The starting design is a 121-residue nanobody (VHH) directed against a tyrosine specific protein phosphatases domain-containing protein from Pseudonocardiaceae. The structures and binding effects described here are computed predictions, not measurements.

Target sequence: MQKPTTYPIHHNFPGHLSTMPRPSGGAALTADLTSLRARGTDILVSALTEREQQDLHLTAEATTATEAGLEFHAIPIGDFGIPNRDEITPTLTHLLDRLHGGAHVVVHCWAGIGRSSLLAASLLVMDGVAPTTAWQLITDARGVTVPETNEQRAWVDPFHVKHD

Starting nanobody: QVQLVESGGGLVQPGGSLRLSCAASGIIFSISSVGWYRQAPGKQRELVARSNIYGRIKYADSVKGRFTISRDNDKSTVYLQMNSLKPEDTAVYYCNIDSIDIFDGGQFDSWGQGTQVTVSS

Predicted complex (target, then binder):
């Protein structure tokens, strides 16, 4: 299997949204990100904290991603946690616009189950998918029930506000 | 190279206890996110308990207060103590370890083959 393994979510974006576990750190990082780009990924999003990036030898992730031709965003979220809504909404809006423009977006955390699913669900819900459906689409793609916590599950609900 | 071996499953009566073990080799265990998942027939695999490298632990609501995850870094082993077992705990239990491979330094995410836990009268 090509590394890193991505888990594409079935939804009618003009682009494509996937989750994945973190890329390999250290000496293997360039190969992983080059592979990701070669497979058509345009944008890589990390939910890792700065401490996790240090521990995983991923402190060069942003620069390595850019050198491989990826657009990179960091949205640090504590493990089992939720992000600050006001802080990350502009980035989520940008990502949704890019998905509508045909971009392939990959979101990762440590294992690609909890925090990455929260971000992916937010994008689906912002695109009009009901929260329960969004979680099911991500679960179907990942093969493990997501998210990891009820707090994460509830966090995406406010994005589901349709206005005409 | 990298292997996970689960043990400790079996048949138990409601209210009984079991202790699951998962021994790992070929990884840097001290920087591992370790966990237990379960899959009942006809259902998707779900989290039971996970412990990250910083000591933060999360349990599924359905098992909180009854199950305890622990690890022994010296033995590279993850445990799940399951008390007050109920019929709805019947499932195949899978160990998951997400770490760094000691041979190539790459990302490692592996699942055990699973151990059956059956709770019935």
């Amino acid at each position: 299997m090509q590394k890193p393994t991505t888990y594409p979510i079935h939804h009618n974006f003009p682009g494509h949204l996937s989750t994945m576990p973190r890329p390999s750190g250290g000496a293997a990082l360039t190969a992983d990100l080059t592979s990701l780009r070669a497979r058509g990924t345009d944008i890589l999003v990390s939910a890792l904290t700065e401490r996790e990036q240090q521990d995983l030898h991923l402190t060069a992730e942003a620069t390595t991603a850019t050198e491989a031709g990826l657009e990179f965003h960091a949205i640090p979220i504590g493990d089992f946690g939720i992000p600050n809504r006001d802080e990350i909404t502009p980035t989520l809006t940008h990502l949704l616009d890019r998905l509508h423009g045909g971009a392939h977006v990959v979101v990762h955390c440590w294992a690609g189950i909890g925090r990455s699913s929260l971000l992916a669900a937010s994008l689906l819900v912002m695109d009009g998918v009901a929260p329960t459906t969004a979680w099911q689409l991500i679960t179907d793609a990942r093969g493990v029930t997501v998210p990891e916590t009820n707090e994460q599950r509830a966090w995406v609900d406010p994005f589901h506000v349709k206005h005409d | 190279q990298v292997q996970l071996v689960e043990s400790g499953g079996g048949l138990v009566q409601p209210g009984g206890s079991l202790r699951l073990s998962c021994a790992a080799s070929g990884i840097i265990f001290s920087i591992s996110s370790v966990g237990w998942y379960r899959q009942a027939p006809g259902k998707q695999r779900e989290l039971v308990a996970r412990s990250n490298i910083y000591g933060r632990i999360k349990y599924a609501d359905s098992v909180k207060g009854r199950f305890t995850i622990s690890r022994d870094n010296d033995k590279s082993t993850v445990y799940l103590q399951m008390n007050s077992l109920k019929p709805e705990d019947t499932a195949v239990y899978y160990c998951n370890i997400d770490s760094i491979d000691i041979f190539d330094g790459g990302q490692f995410d592996s699942w055990g083959q699973g151990t059956q836990v059956t709770v019935s009268s």

Residues are numbered sequentially along each chain, not by an antibody scheme. The nanobody's CDR2 meets an acidic and aromatic surface: its R50 forms salt bridges with target D79 and E148, its N52 hydrogen-bonds to D79, and both gather around target F80 alongside binder R56 and K58. Binder I53 and Y54 lie against the helix bearing target D55. In CDR3, D98 and D109 pair with target R22 and R142, respectively. The framework also takes part, with Y37 and W111 covering target V144 and R45 bonding backbone to backbone with target T145.

## Trial 1: I53Y and I57A

Together, the CDR2 edits I53Y and I57A are predicted to weaken binding, so the starting nanobody remains the working design. The tyrosine keeps isoleucine's contacts with target D55 and W110 and adds a hydrogen bond to D55, but neighbouring binder Y54 loses its hold on target E52 and D55. The larger ring may displace its neighbour. Binder position 57 has no lasting target contact in either form, although an indirect effect is possible.

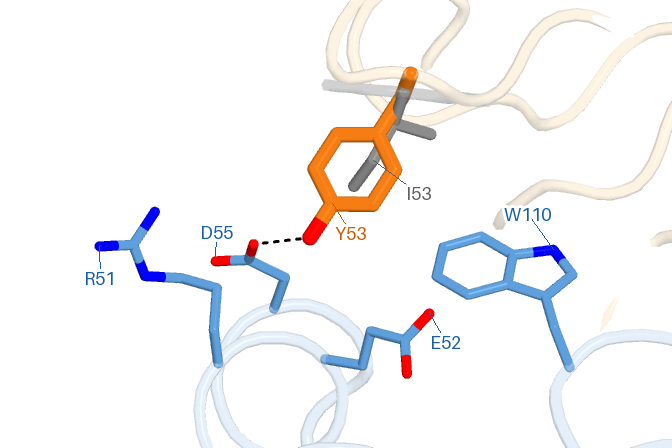
The I53Y edit, with the old side chain in gray, the new one in orange, and target R51, E52, D55 and W110 in blue. Throughout, dashed lines are the polar contacts of just the one model drawn; the text follows the consensus of the predictions, so the two can differ.

## Trial 2: I53L and G106K

Pairing I53L with G106K leaves predicted binding about the same, and neither edit is kept. Leucine rests against target D55 and W110 as isoleucine does, while the CDR3 lysine only grazes target S24 and A28. The links from binder D109 to target R142 and from binder W111 to target V144 disappear without evident net cost.

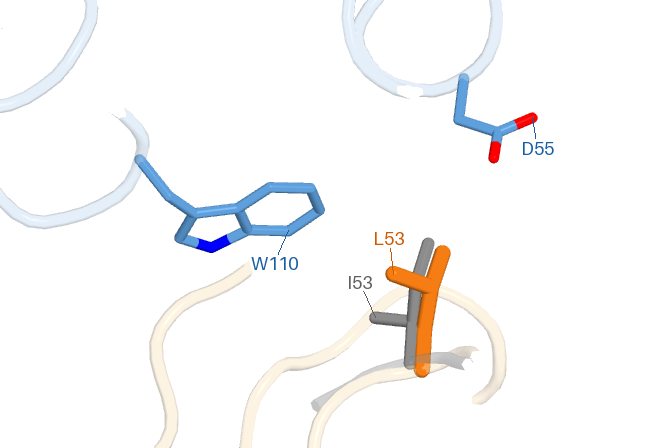
The I53L edit beside target D55 and W110.

## Trial 3: G106A

G106A alone has no appreciable effect on the predicted stability of the complex and is not adopted. Like glycine, alanine merely brushes target S24, suggesting that the added methyl group finds little to bury itself against.

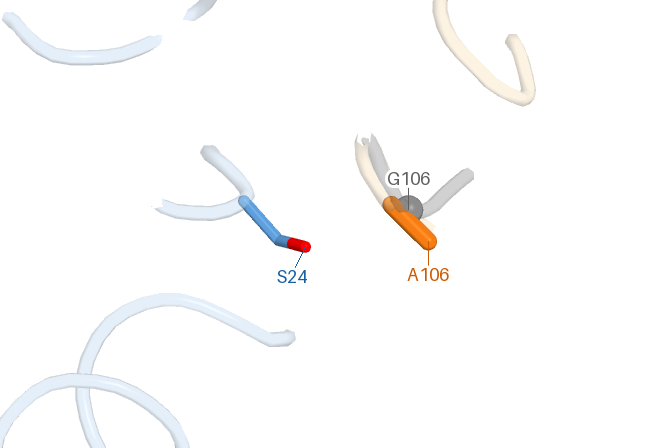
The G106A edit near target S24.

## Trial 4: K58N

The single CDR2 edit K58N is predicted to strengthen binding and enters the working design. Lysine lies against target F80 and T149; asparagine keeps the F80 contact and hydrogen-bonds to the backbone of target E148. A short, neutral amide appears to suit this loop better than a long, charged chain. The gain comes despite binder D109 and W111 losing their contacts with target R142 and V144.

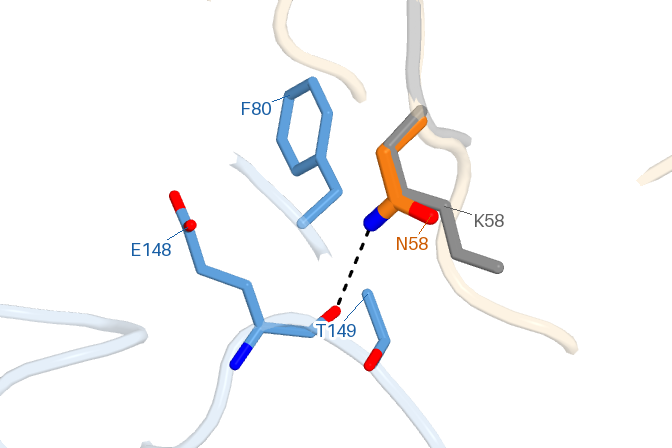
The K58N edit with target F80, E148 and T149.

## Trial 5: Y54E, G105P, G106S and D109E

The combination of Y54E, G105P, G106S and D109E is predicted to leave binding much as it is, and is set aside. Glutamate at binder position 54 gives up tyrosine's contacts with target R51, E52 and D55. Proline preserves the backbone hydrogen bond to target G25 and adds packing against G25 and H57, while binder S106 and E109 make only glancing contact. Gains in CDR3 may offset a loss in CDR2, or each change may matter little.

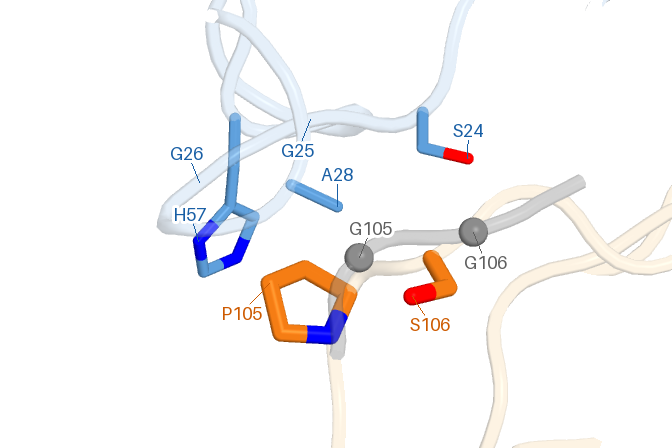
The G105P and G106S edits with target S24, G25, G26, A28 and H57.

## Trial 6: N52G, S99F, G105I and F108Y

Introduced together, N52G, S99F, G105I and F108Y are predicted to destabilize the complex greatly and are discarded. The variant cannot be placed reliably on the target, so only the old contacts offer clues. N52G removes the amide that bonds to target D79 and touches F80. S99F and G105I add bulk where the binder backbone bonds to target R22 and G25, whereas F108Y alters a marginal contact with R22. No single edit can be blamed.

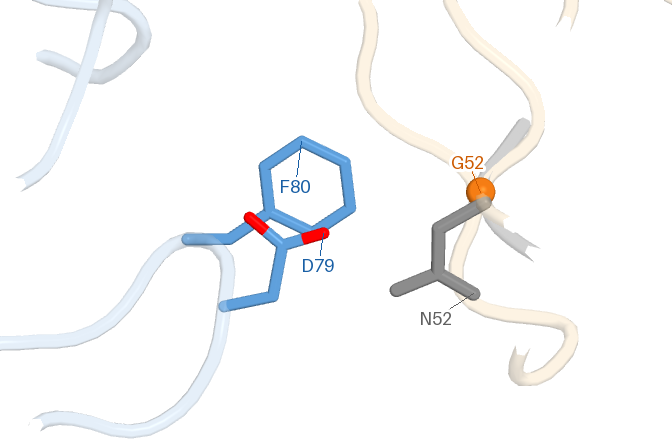
The N52G edit near target D79 and F80, with the variant laid onto the earlier design's pose.

## Trial 7: N58R and G106L

N58R with G106L is predicted to weaken binding sharply, and the working design stands. Arginine resembles the original lysine, touching target F80 and T149 but lacking the bond to the E148 backbone. Leucine only skims target S24 and A28. Since binder position 106 tolerates other residues in earlier trials, the return of a long cation at position 58 is the likelier cause.

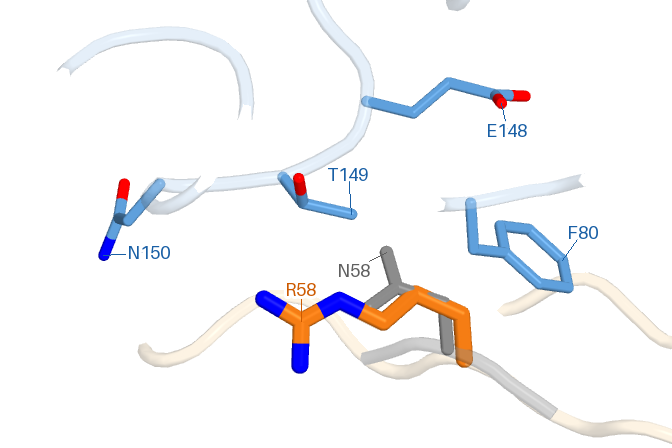
The N58R edit with target F80, E148, T149 and N150.

## Trial 8: S33M and G105L

The edits S33M and G105L are predicted to stabilize the complex, and both are carried forward. In CDR1, serine scarcely reaches target W110, whereas methionine settles against it. In CDR3, leucine trades glycine's backbone bond to target G25 for packing against H57. Binder R45, E46 and D98 also gain contacts with target V144, T145 and W110, respectively. Added nonpolar contact with aromatic side chains plausibly explains the gain, though the share of each edit is unknown.

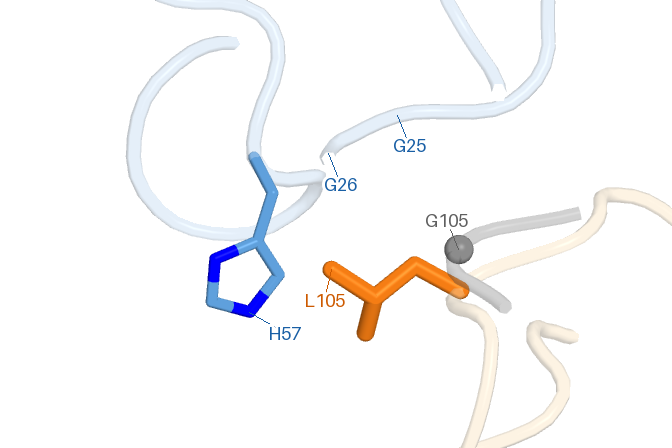
The G105L edit beside target G25, G26 and H57.

## Trial 9: M33I and N58H

With M33I and N58H, predicted binding is essentially unchanged, so the working design keeps M33 and N58. Isoleucine maintains the contact with target W110. Histidine touches target F80 and T149, as lysine and arginine do, yet retains the hydrogen bond to the E148 backbone. This supports the inference that the bond, or the absence of a full positive charge, is what matters here.

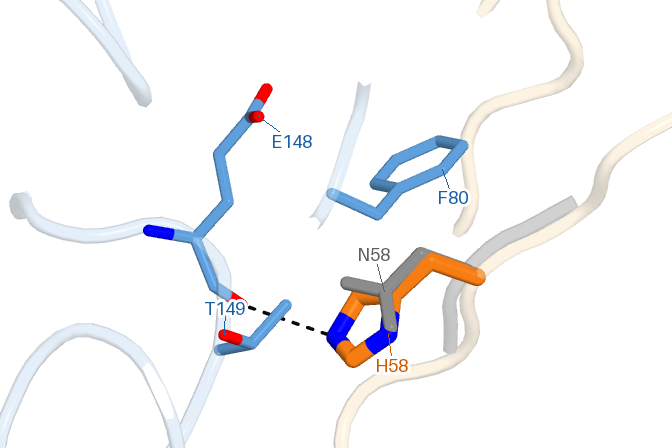
The N58H edit with target F80, E148 and T149.

## Trial 10: M33Y, I53W, R56I and L105Y

The set M33Y, I53W, R56I and L105Y is predicted to destabilize the complex severely and is dropped. Binder Y33 gains hydrogen bonds to target E52 and D79, and binder W53 and Y105 keep their predecessors' partners. However, R56I removes a bond to the target D79 backbone, and framework Y37 and E46 lose touch with target V144 and T145. Large rings crowded around target W110 may shift the whole nanobody, outweighing the new hydrogen bonds.

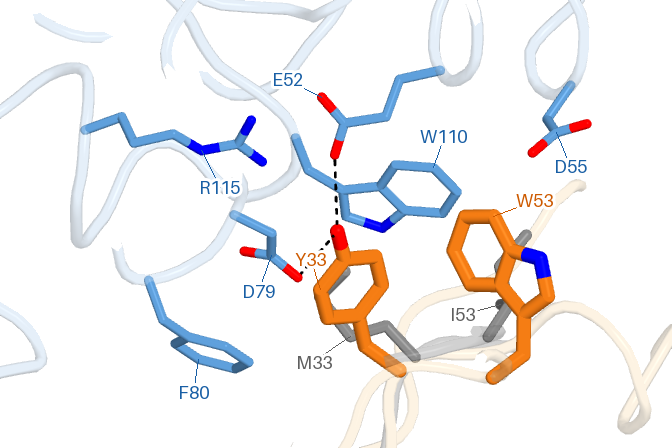
The M33Y and I53W edits among target E52, D55, D79, F80, W110 and R115.

## Trial 11: M33L, D98N, I100P and Q107L

Combining M33L, D98N, I100P and Q107L makes little difference to predicted binding, and the set is not retained. Binder L33 still meets target W110, while N98 replaces the salt bridge to target R22 with hydrogen bonds to R22 and W110. Proline largely withdraws from target L56. Binder L107 keeps target P21 but loses R22 and the hydrogen bonds to K3 and S24. Gains elsewhere, including the salt bridge from binder D109 to target R142, may balance these losses.

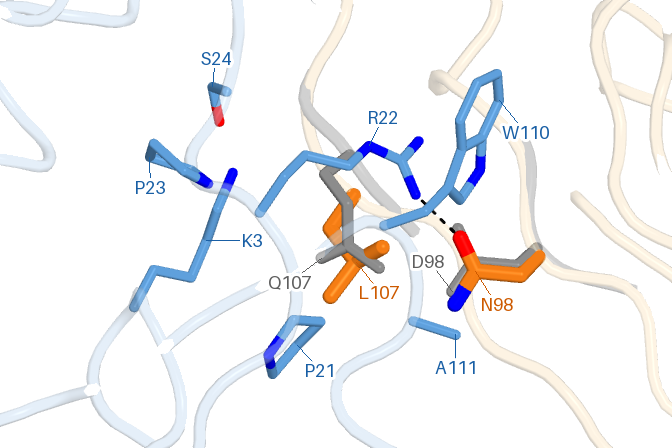
The D98N and Q107L edits with target K3, P21, R22, S24, W110 and A111.

## Trial 12: I53K and I100Y

I53K and I100Y are jointly predicted to weaken binding and are left behind. Lysine forms a salt bridge with target D55 and still touches W110. Tyrosine keeps the contact with target L56, reaches R22, and bonds to the backbones of G25 and L56. These apparently favorable contacts do not explain the result, although the cost of stripping water from polar groups may contribute.

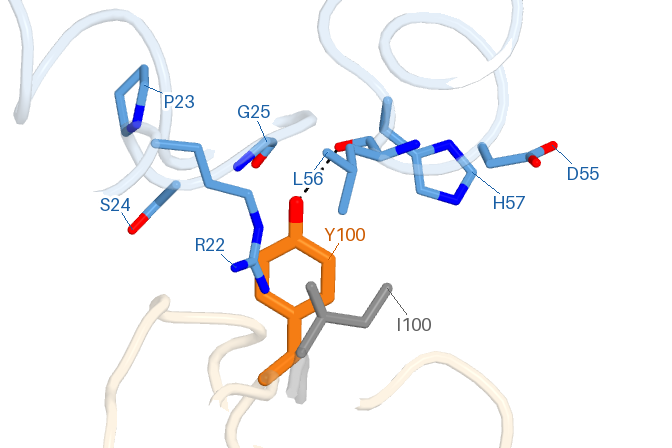
The I100Y edit with target R22, G25, D55, L56 and H57.

## Trial 13: M33L, D98N, I100L and Q107V

The combination M33L, D98N, I100L and Q107V is predicted to strengthen binding and becomes the working design. Binder L33 lies against target W110, now joined by binder I31. Binder N98 again hydrogen-bonds to target R22 and W110, but here also packs against W110 and bonds to it through the backbone. Binder L100 holds target L56 and V107 holds target R22, although binder R56 loses its bond to target D79.

This variant differs from that of trial 11 only at positions 100 and 107. One or both therefore account for the difference, perhaps by preserving packing against target L56 and R22.

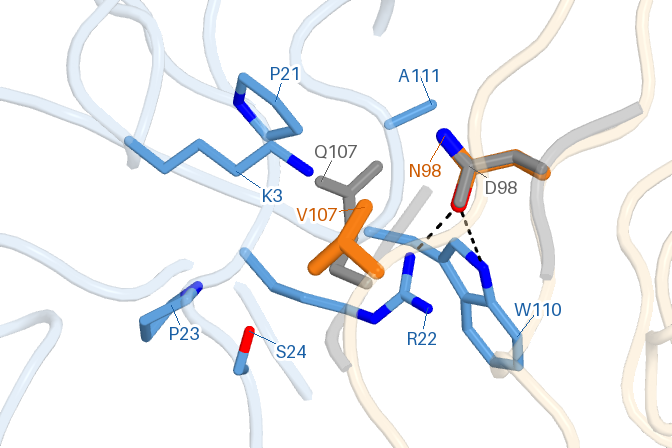
The D98N and Q107V edits with target K3, P21, R22, S24, W110 and A111.

## Trial 14: I31L, R50E, Y54F and V107Q

Applied together, I31L, R50E, Y54F and V107Q are predicted to weaken binding greatly and are rejected. No dependable bound arrangement emerges. R50E is the chief suspect, since it puts a negative charge where arginine pairs with target D79 and E148. Y54F also removes a hydroxyl able to bond to target D55, and the other edits alter contacts with target W110 and R22, so the attribution is tentative.

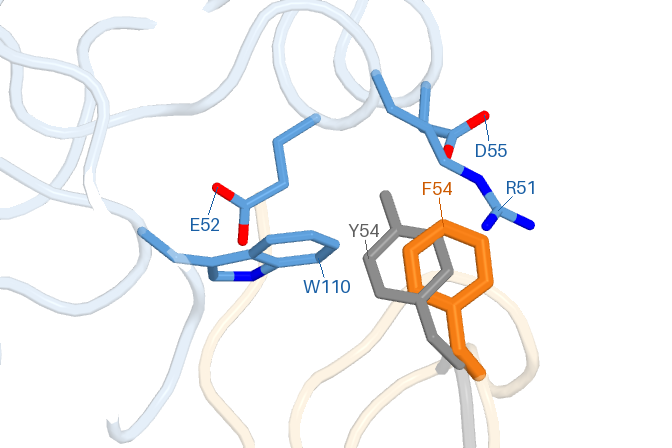
The Y54F edit near target R51, E52, D55 and W110, with the variant superimposed on the earlier design's pose.

## Trial 15: I31L

On its own, I31L is predicted to be roughly neutral for binding and is not kept. The side chain's contact moves from target W110 to D55, and binder N98 loses its backbone bond to W110. This edit alone is thus unlikely to explain the preceding result.

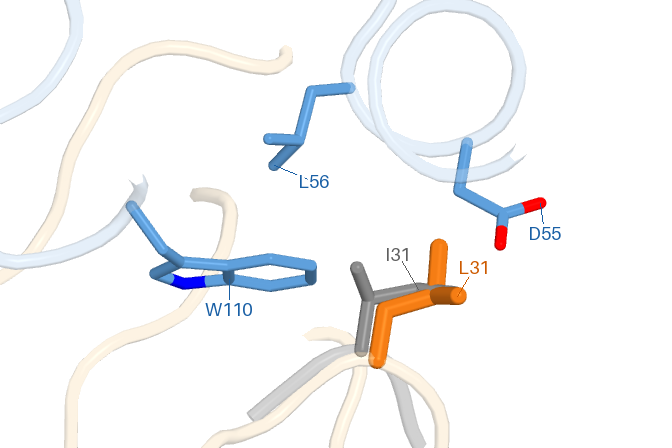
The I31L edit with target D55, L56 and W110.

## Trial 16: R50M, N52H, G106K and V107R

The edits R50M, N52H, G106K and V107R are predicted to destabilize the complex greatly, leaving the working design unchanged. The variant's placement is too uncertain to assign contacts. Methionine cannot reproduce arginine's salt bridges to target D79 and E148, histidine may disturb the hydrogen bond to D79, and the new CDR3 cations could repel target R22. Any of these might contribute.

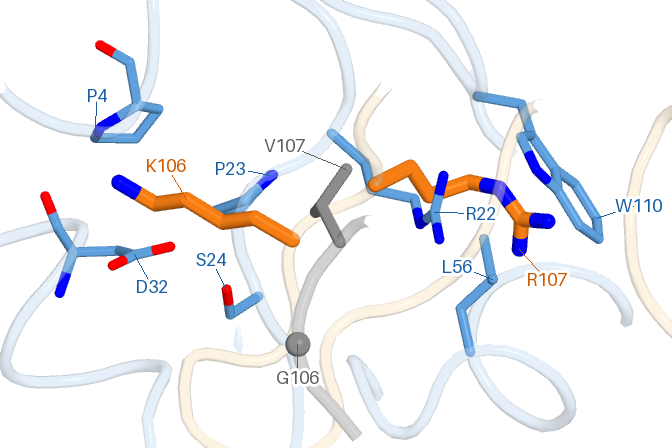
The V107R and G106K edits near target P4, R22, S24 and D32, with the variant overlaid on the earlier design's pose.

## The resulting design and the target's preferences

The best design overall comes from trial 13. It carries S33L, K58N, D98N, I100L, G105L and Q107V and is predicted to bind far more strongly than the start, with a confidently modelled interface.

Final nanobody: QVQLVESGGGLVQPGGSLRLSCAASGIIFSISLVGWYRQAPGKQRELVARSNIYGRINYADSVKGRFTISRDNDKSTVYLQMNSLKPEDTAVYYCNINSLDIFDLGVFDSWGQGTQVTVSS

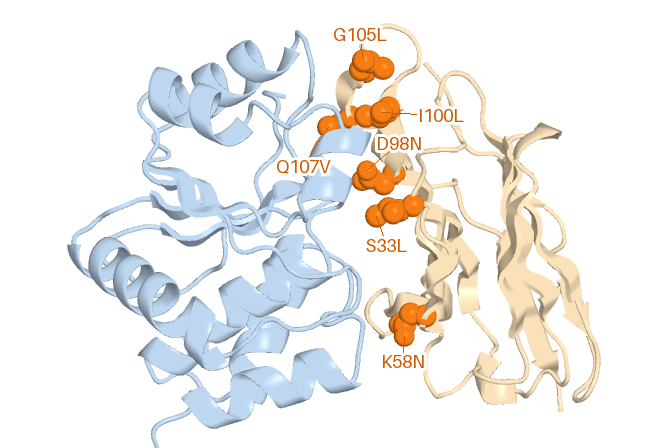
The final complex, with the target in pale blue, the binder in pale orange and side chains that differ from the start as orange spheres.

In CDR2, the predictions favor keeping binder R50 and N52 opposite the acidic patch around target D79. Every variant altering either loses a reliable pose, though always with other edits present. The clearest preference is at binder position 58, for asparagine or histidine bonding to the target E148 backbone. Position 53 appears to suit isoleucine or leucine. Framework Y37, Q44, R45, L47 and D61 extend the interface, but their alternatives are untested.

Around target W110, L56, H57 and R22, the predictions favor moderately sized nonpolar side chains at binder positions 31, 33, 100, 105 and 107, with asparagine or aspartate at 98 engaging R22. Position 106 offers little. They argue against long cations at 58, loss of the positive charge at 50 and, more tentatively, lysine at 53 or large aromatic rings at 33 and 53, even where these add a hydrogen bond or salt bridge.